Side-chain changes in a minibinder against a DUF4258 protein

The surface covered by the binder was a long, largely hydrophobic helical stretch near the target's C-terminus, together with the loop leading into it and a neighbouring patch of strands and helix. The target was a DUF4258 domain-containing protein from Candidatus Paceibacterota, and the sequence used may represent a single domain of it.

Target sequence: MNRTYKNLVFTKHALERMADRIITQDAIHQIISNPDQSFVNQGNTKFIRTINNRLIHVVATPIENQRWLIISLWVRGEEDRIPLIWQFLTWPFKLIGKILQIFLRYFKN

The binder had 68 residues and met this surface with three helices and the loop between the second and third.

Starting binder: ESLFELRGRTMRALFAGDAREARRLFARFMRAYRREFRKYDPGQEKEGERMLAEAREGNEVMLEVFSQ

Modelled complex:
Amino acid sequence: MNRTYKNLVFTKHALERMADRIITQDAIHQIISNPDQSFVNQGNTKFIRTINNRLIHVVATPIENQRWLIISLWVRGEEDRIPLIWQFLTWPFKLIGKILQIFLRYFKN
Amino acid sequence: ESLFELRGRTMRALFAGDAREARRLFARFMRAYRREFRKYDPGQEKEGERMLAEAREGNEVMLEVFSQ
């Protein structure tokens, strides 16, 4: 898929999630153009619309020339694979803590 | 400041035995993690919170060991 479609620019992350969930760029354009709901939070806008019984959330931010940068998207109620980056960020705390907990249990007993 | 930098600062404070600073930095890491998670992977917050709870548990063990 191209990174651009009409007035939309897609991040690599957004395109990967669209491929995984079988969502077209035209569907994203429809959601942003005619949402059921939208909310602005800290410079990002979330667009929400139900299409064919799928509740789709799109996170976007406005960019120059009245375009939207599509940051991410989500389908409520469908399981998604969590990107490894989130696991990698927390992993050292978990691993080191478990190792030390074993040592504490060993030495305290 | 990035999540990787906050993680690194938190880990350095833990290994130095600076419990107050480690707790402060870990709290900042958790808030930043939640903020970025909500921005990029909304709707998966339950999984994000599970990962943070595991990290918090590990952080508390490290505080117990290194902050004697």

Nothing was measured experimentally; all structures and effects on binding were computational predictions. Each trial was made on the best design so far, called the template, and compared with it.

1. The binder was altered by changing tyrosine 33 to phenylalanine. In helix 2, Tyr33 had lain against the target's Trp86, Leu89 and Thr90 and hydrogen bonded to the backbone of Trp86. The predicted grip on the target stayed about as it was, and the template was retained. Phe33 lost the hydrogen bond but kept the packing, suggesting that the ring mattered more than its hydroxyl group.

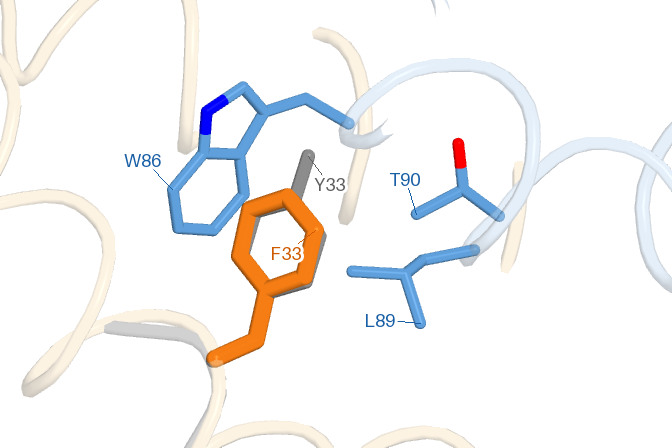
Tyrosine 33 to phenylalanine beside target Trp86, Leu89 and Thr90, with the old binder laid onto the new pose, the old side chain gray, the new one orange and target residues blue. Throughout, dashed lines are the polar contacts of just the one model drawn; some don't hold up in repeat predictions, and the text doesn't count them.

2. Arginine 7 was changed to lysine, and glutamate 64 to leucine. Arg7, in helix 1, had hydrogen bonded to the backbone of target Phe88 and rested on Leu89, Pro92 and Phe93; Glu64, in helix 3, only grazed target Leu104 and Lys108. The pair appeared highly detrimental to predicted binding and was discarded. No reliable complex emerged. Lysine keeps the charge but lacks arginine's flat guanidinium group, a plausible cause, although neither change was tested alone.

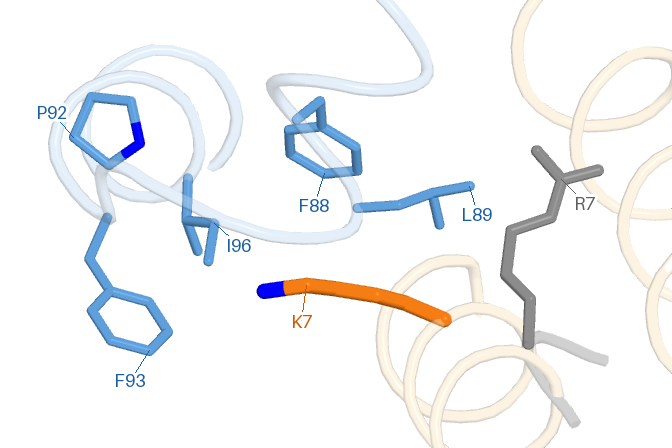
Arginine 7 to lysine, with target Phe88, Leu89, Pro92 and Phe93.

3. Lysine 39, late in helix 2, was changed to isoleucine. The lysine had made only glancing contact with Ile71 on a target strand. The variant's affinity was estimated to be higher than the template's, and it became the new template. Ile39 settled against Ile71, while binder Met11 and Phe29 picked up contacts with target Ile96 and Thr90, respectively. A branched hydrocarbon probably suited this nonpolar neighbour better than a flexible, charged chain.

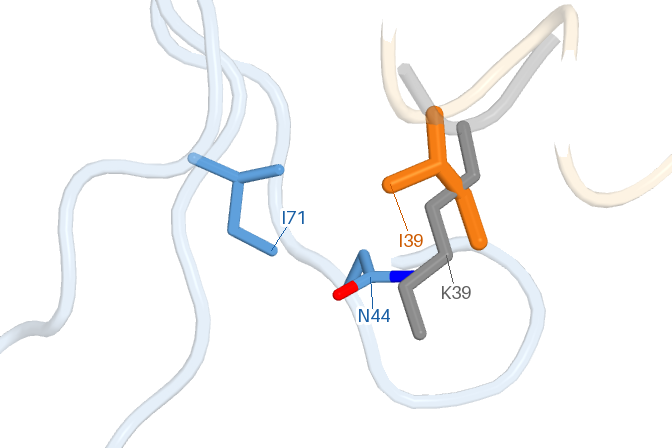
Lysine 39 to isoleucine, with target Asn44 and Ile71.

4. Glutamate 36 was changed to valine, and phenylalanine 37 to tyrosine. Both helix 2 residues had pressed against target Trp86. According to the model, the pair probably lowered affinity greatly, and it was not kept. The variant could not be placed on the target with confidence. Valine is shorter and less favourable in a helix, while tyrosine adds a hydroxyl that is costly to bury; either might have disturbed the fit around Trp86.

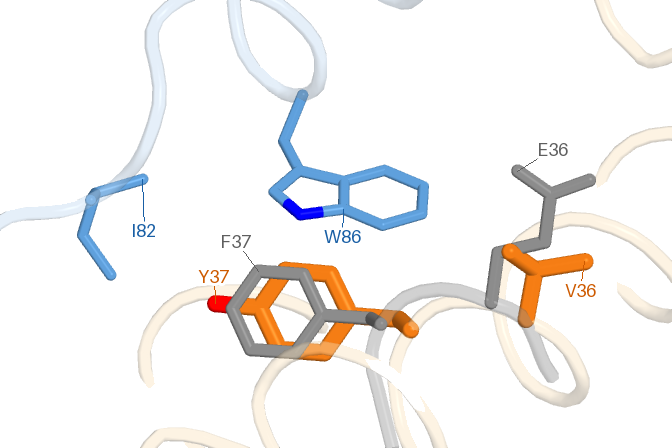
Glutamate 36 to valine and phenylalanine 37 to tyrosine, with target Ile82 and Trp86.

5. The binder's loop was altered by changing aspartate 41 to glutamate and glutamine 44 to asparagine. Asp41 had formed a salt bridge with target Arg17, touched Pro83 and hydrogen bonded to Trp86. Gln44 had touched target Ile82 and hydrogen bonded to the backbone of Asp80. The predicted grip tightened, and both changes entered the template. Glu41 preserved the aspartate's interactions and also packed against Trp86. Asn44 kept Ile82 but lost the hydrogen bond, and binder Phe37 now reached Ile82 too. The longer acid may have fitted better, but the credit belonged to the pair.

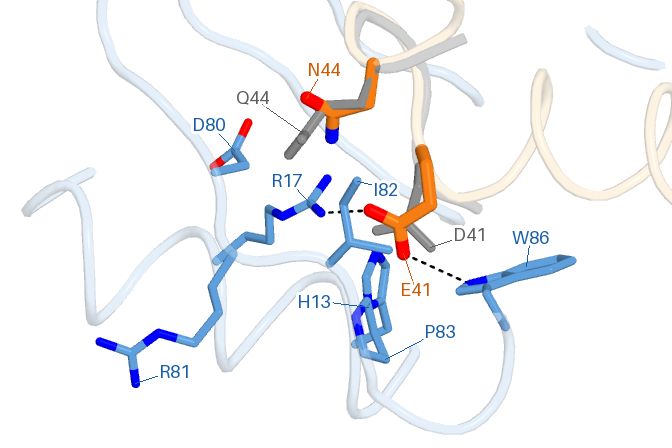
Aspartate 41 to glutamate and glutamine 44 to asparagine, with target Arg17, Asp80, Ile82, Pro83 and Trp86.

6. Glutamate 41 was changed to asparagine, and glutamate 57 to arginine. Glu41 had engaged target Arg17, Pro83 and Trp86, whereas Glu57, in helix 3, had no lasting partner on the target. The combination appeared detrimental to predicted binding and was dropped. Asn41 formed no salt bridge and merely brushed Ile82, Pro83 and Trp86, while Arg57 still found no steady contact. Losing the acid was the likelier cause, though the second change could have contributed.

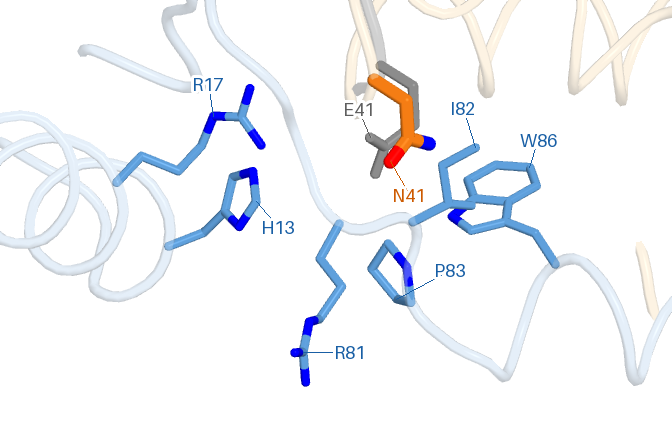
Glutamate 41 to asparagine, with target Arg17, Ile82, Pro83 and Trp86.

7. Glutamate 41 alone was changed to glycine, removing the side chain that paired with target Arg17 and met Pro83 and Trp86. This variant's affinity was estimated to be far below the template's, so Glu41 stayed. The model found no convincing bound arrangement. Glycine offers neither charge nor side-chain packing and makes a loop more flexible. Together with the aspartate and asparagine variants, this pointed to a preference for an acid facing Arg17.

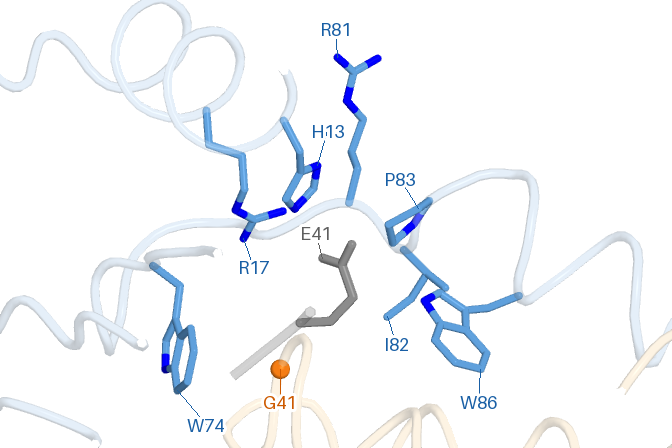
Glutamate 41 to glycine, with target His13, Arg17, Pro83 and Trp86.

8. Leucine 14 was changed to aspartate, and glutamate 36 to proline. Leu14, in helix 1, had leaned on target Phe93, and Glu36 on Trp86. By the model's account, these changes probably cut affinity sharply, and neither was kept. The binder's position became uncertain. Both were plausible culprits: aspartate brings a charge to a hydrophobic contact, and proline interrupts the backbone hydrogen bonding of a helix.

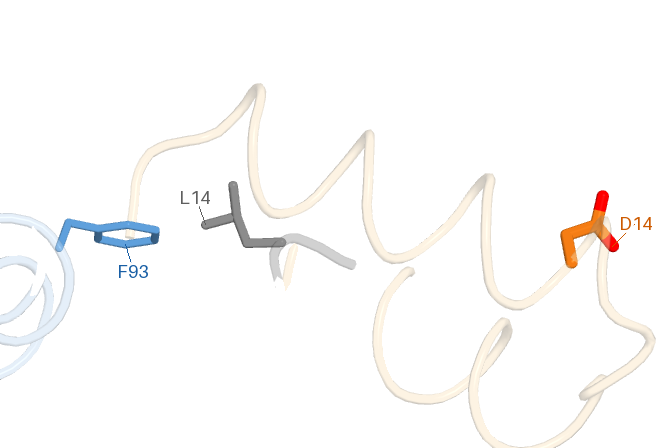
Leucine 14 to aspartate near target Phe93, with the variant laid onto the earlier design's pose.

9. The binder was altered by changing tyrosine 33 to aspartate and glycine 58 to glutamate. Tyr33 had covered target Trp86, Leu89 and Thr90, while Gly58, in helix 3, lay just within reach of Phe93 and Gly97. The modelled grip loosened greatly, and the template stood. No dependable complex was obtained. Unlike phenylalanine, aspartate removed the ring at position 33, and glutamate may have crowded the target helix; the two effects could not be separated.

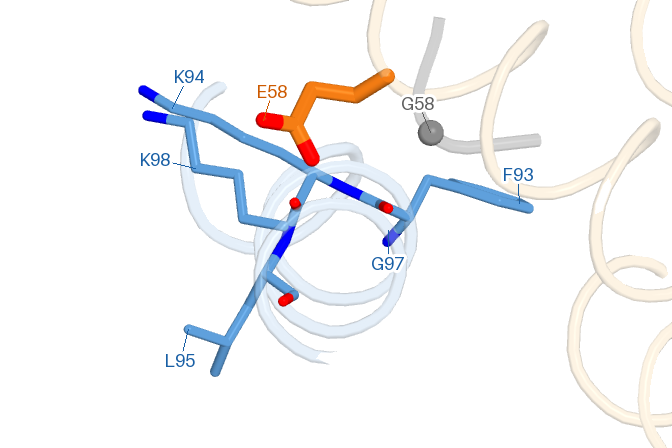
Glycine 58 to glutamate near target Phe93, Lys94 and Gly97, with the variant laid onto the earlier design's pose.

10. Valine 61, in helix 3, was changed to isoleucine. The valine had sat against target Gly97, Leu100 and Gln101. The change appeared beneficial to predicted binding and was carried into the template. Ile61 touched Gly97 and Gln101 but no longer Leu100. Elsewhere, binder Asn44 gained a hydrogen bond to target Asp80, and binder Glu47 left Ile82. The extra carbon may have filled space above Gly97, but the contacts did not clearly explain the gain.

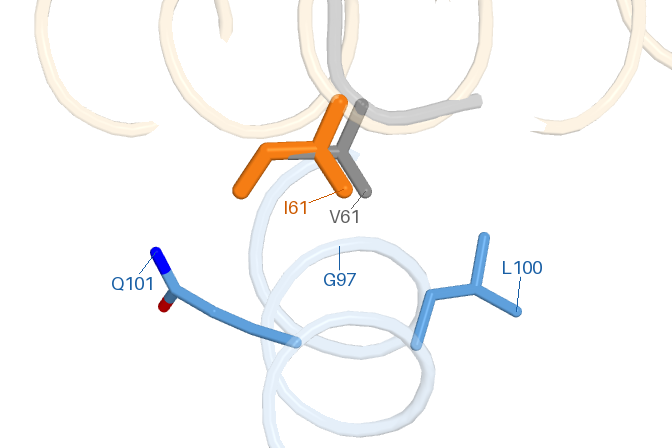
Valine 61 to isoleucine, with target Gly97, Leu100 and Gln101.

11. Arginine 7 was changed to histidine, and methionine 11 to phenylalanine. Both had touched target Pro92 and Phe93, with Arg7 also meeting Leu89 and bonding to the Phe88 backbone. The variant's affinity was estimated to be lower than the template's, and it was set aside. His7 kept the packing but bonded to the backbone of Leu89 instead. Phe11 additionally reached Ile96, while binder Leu14 lost Phe93. The two rigid rings may have seated helix 1 less well than the flexible chains they replaced.

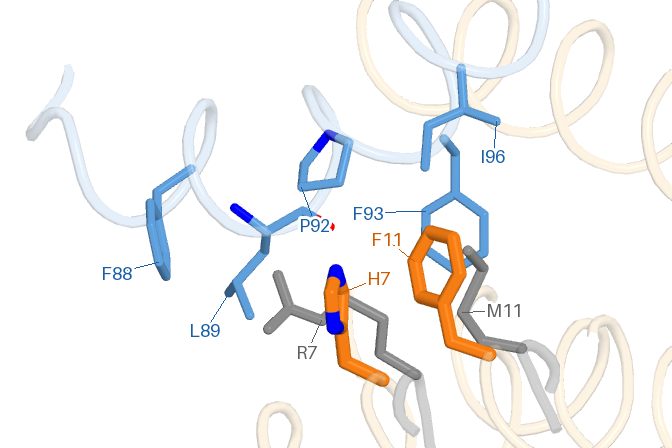
Arginine 7 to histidine and methionine 11 to phenylalanine, with target Phe88, Leu89, Pro92, Phe93 and Ile96.

12. Phenylalanine 4 was changed to methionine, and leucine 14 to tyrosine. From helix 1, Phe4 had contacted target Ile85, Phe88 and Leu89, and Leu14 had contacted Phe93. The model indicated that the pair probably lowered affinity substantially, so the template was unchanged. Met4 retained only Phe88, and Tyr14 still met Phe93. Farther away, binder Asn44 lost its bond to Asp80 and Phe66 left Leu100. The bulkier tyrosine may have shifted the helices, though the methionine could not be excluded as a cause.

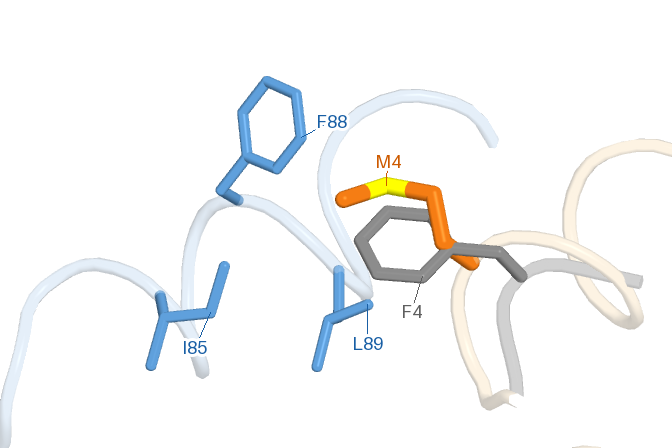
Phenylalanine 4 to methionine, with target Ile85, Phe88 and Leu89.

13. The binder was altered by changing only glycine 58 to isoleucine. The glycine had lightly touched target Phe93 and Gly97. The predicted grip was much weakened, and the glycine was kept. The model could not settle on a binding position. Glycine probably allowed the two helices to approach closely, leaving too little room for isoleucine or, in trial 9, for glutamate.

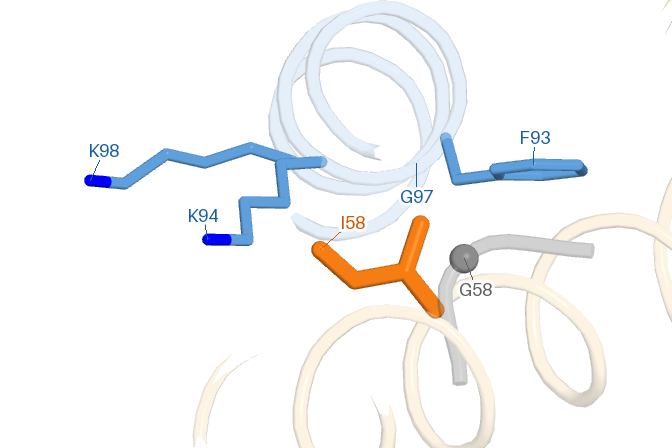
Glycine 58 to isoleucine, with target Phe93, Lys94, Gly97 and Lys98.

14. Asparagine 59 was changed to phenylalanine, and methionine 62 to isoleucine. In helix 3, Asn59 had skimmed target Phe93, and Met62 had rested on Phe93 and Ile96. The pair appeared inconsequential for predicted binding and was not adopted. Phe59 packed against Phe93, and Ile62 added Gly97 and Leu100 to the methionine's partners, while binder Met11 lost Pro92. Phe93 was already well surrounded, which may explain why further hydrophobic contact brought no clear benefit.

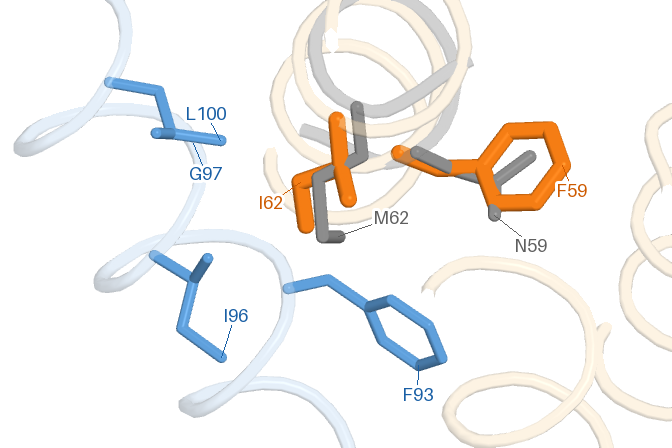
Asparagine 59 to phenylalanine and methionine 62 to isoleucine, with target Phe93, Ile96, Gly97 and Leu100.

15. Phenylalanine 4, which lay against target Ile85, Phe88 and Leu89, was changed to isoleucine. The variant's affinity was estimated to be close to the template's, and Phe4 remained. Ile4 made only faint contact with Leu89, while binder Arg7 gained packing against Phe88. The ring thus seemed dispensable, which cast more suspicion on Tyr14 in trial 12 without proving it responsible.

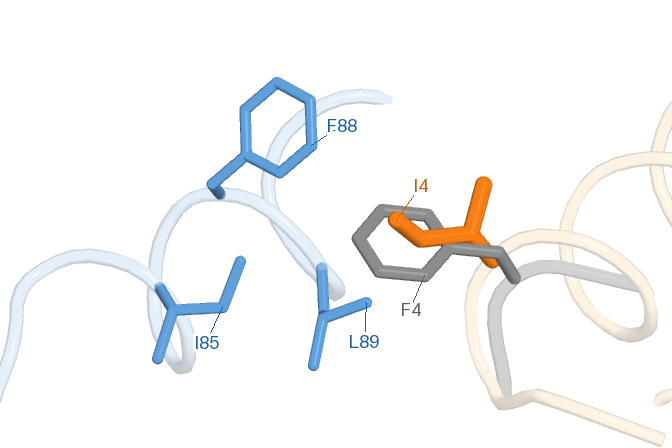
Phenylalanine 4 to isoleucine, with target Ile85, Phe88 and Leu89.

16. Tyrosine 40 was changed to leucine, and glycine 43 to tyrosine. At the end of helix 2, Tyr40 had touched target Ile71 and made backbone hydrogen bonds with His13 and Ser72; Gly43, in the loop, had grazed Trp74. In the model, the pair probably reduced affinity severely, and it was rejected. Leu40 kept those interactions and added packing on His13 and Trp86, and Tyr43 lay against Trp74. However, binder Glu41 lost its packing on Pro83 and Trp86, and binder Arg50 approached the like-charged target Lys94. The new contacts may have come at the cost of the loop's fit.

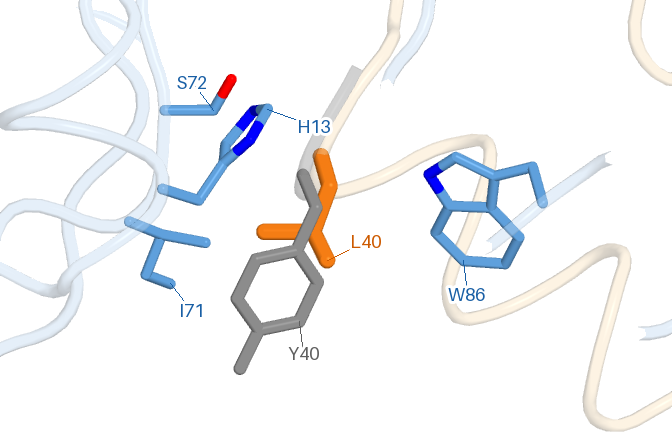
Tyrosine 40 to leucine, with target His13, Ile71, Ser72 and Trp86.

17. The binder was altered by changing proline 42 to arginine. This loop proline had nestled against Val59, Ser72, Leu73 and Trp74 on the target's strands. The predicted grip loosened markedly, and the proline stayed. Arg42 kept only Trp74 and came close to the positively charged target Lys46, while binder Ile39 lost contact with target Asn44 and Ile71. A compact, rigid ring probably suited this site better than a long side chain facing a like charge.

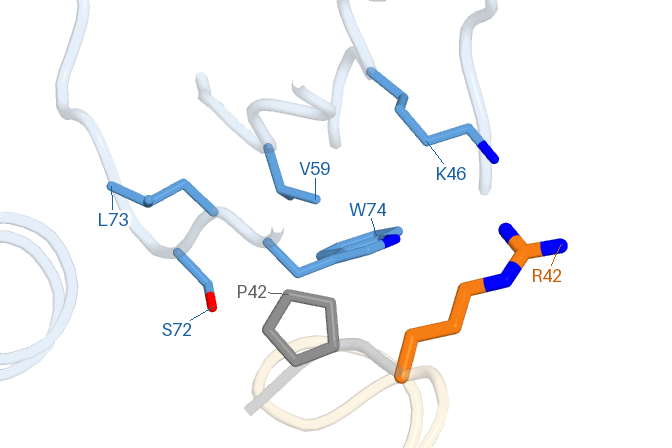
Proline 42 to arginine, with target Lys46, Val59, Ser72, Leu73 and Trp74.

The best design overall was the template established in trial 10. It carried lysine 39 to isoleucine, aspartate 41 to glutamate, glutamine 44 to asparagine and valine 61 to isoleucine. It was predicted to bind far better than the starting binder, and its interface was modelled with confidence.

Final binder: ESLFELRGRTMRALFAGDAREARRLFARFMRAYRREFRIYEPGNEKEGERMLAEAREGNEIMLEVFSQ

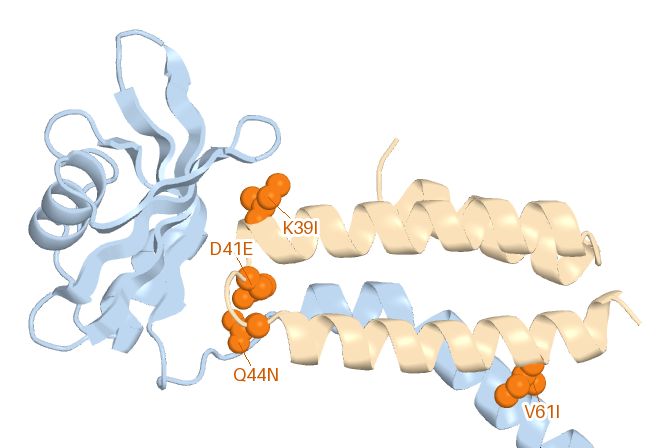
The whole final complex, with the target pale blue, the binder pale orange and side chains that differ from the start shown as orange spheres.

The predictions favoured a binder that enclosed the target's Trp86, Leu89 and Phe93 in largely nonpolar side chains. That meant an aromatic ring at binder position 33, either tyrosine or phenylalanine, and retaining Met11, Leu14, Glu36 and Phe37, with Arg7 bonded to the target backbone, although these five were changed only in pairs. Along helix 3, they favoured glycine at 58 and isoleucine at 61, both facing target Gly97. In and around the loop, they favoured isoleucine at 39 against target Ile71, an acid at 41 opposite Arg17 (best as glutamate together with Asn44), and proline at 42 against the strands.

Position 4 tolerated isoleucine, and positions 59 and 62 jointly accepted hydrophobic replacements, without predicted gain. The predictions argued against a bulky side chain at 58, removal of the acid at 41 and a positive charge at 42. Less certainly, they also argued against aspartate in the hydrophobic contacts at 14 and 33, proline within helix 2, and added contacts that disturbed the loop.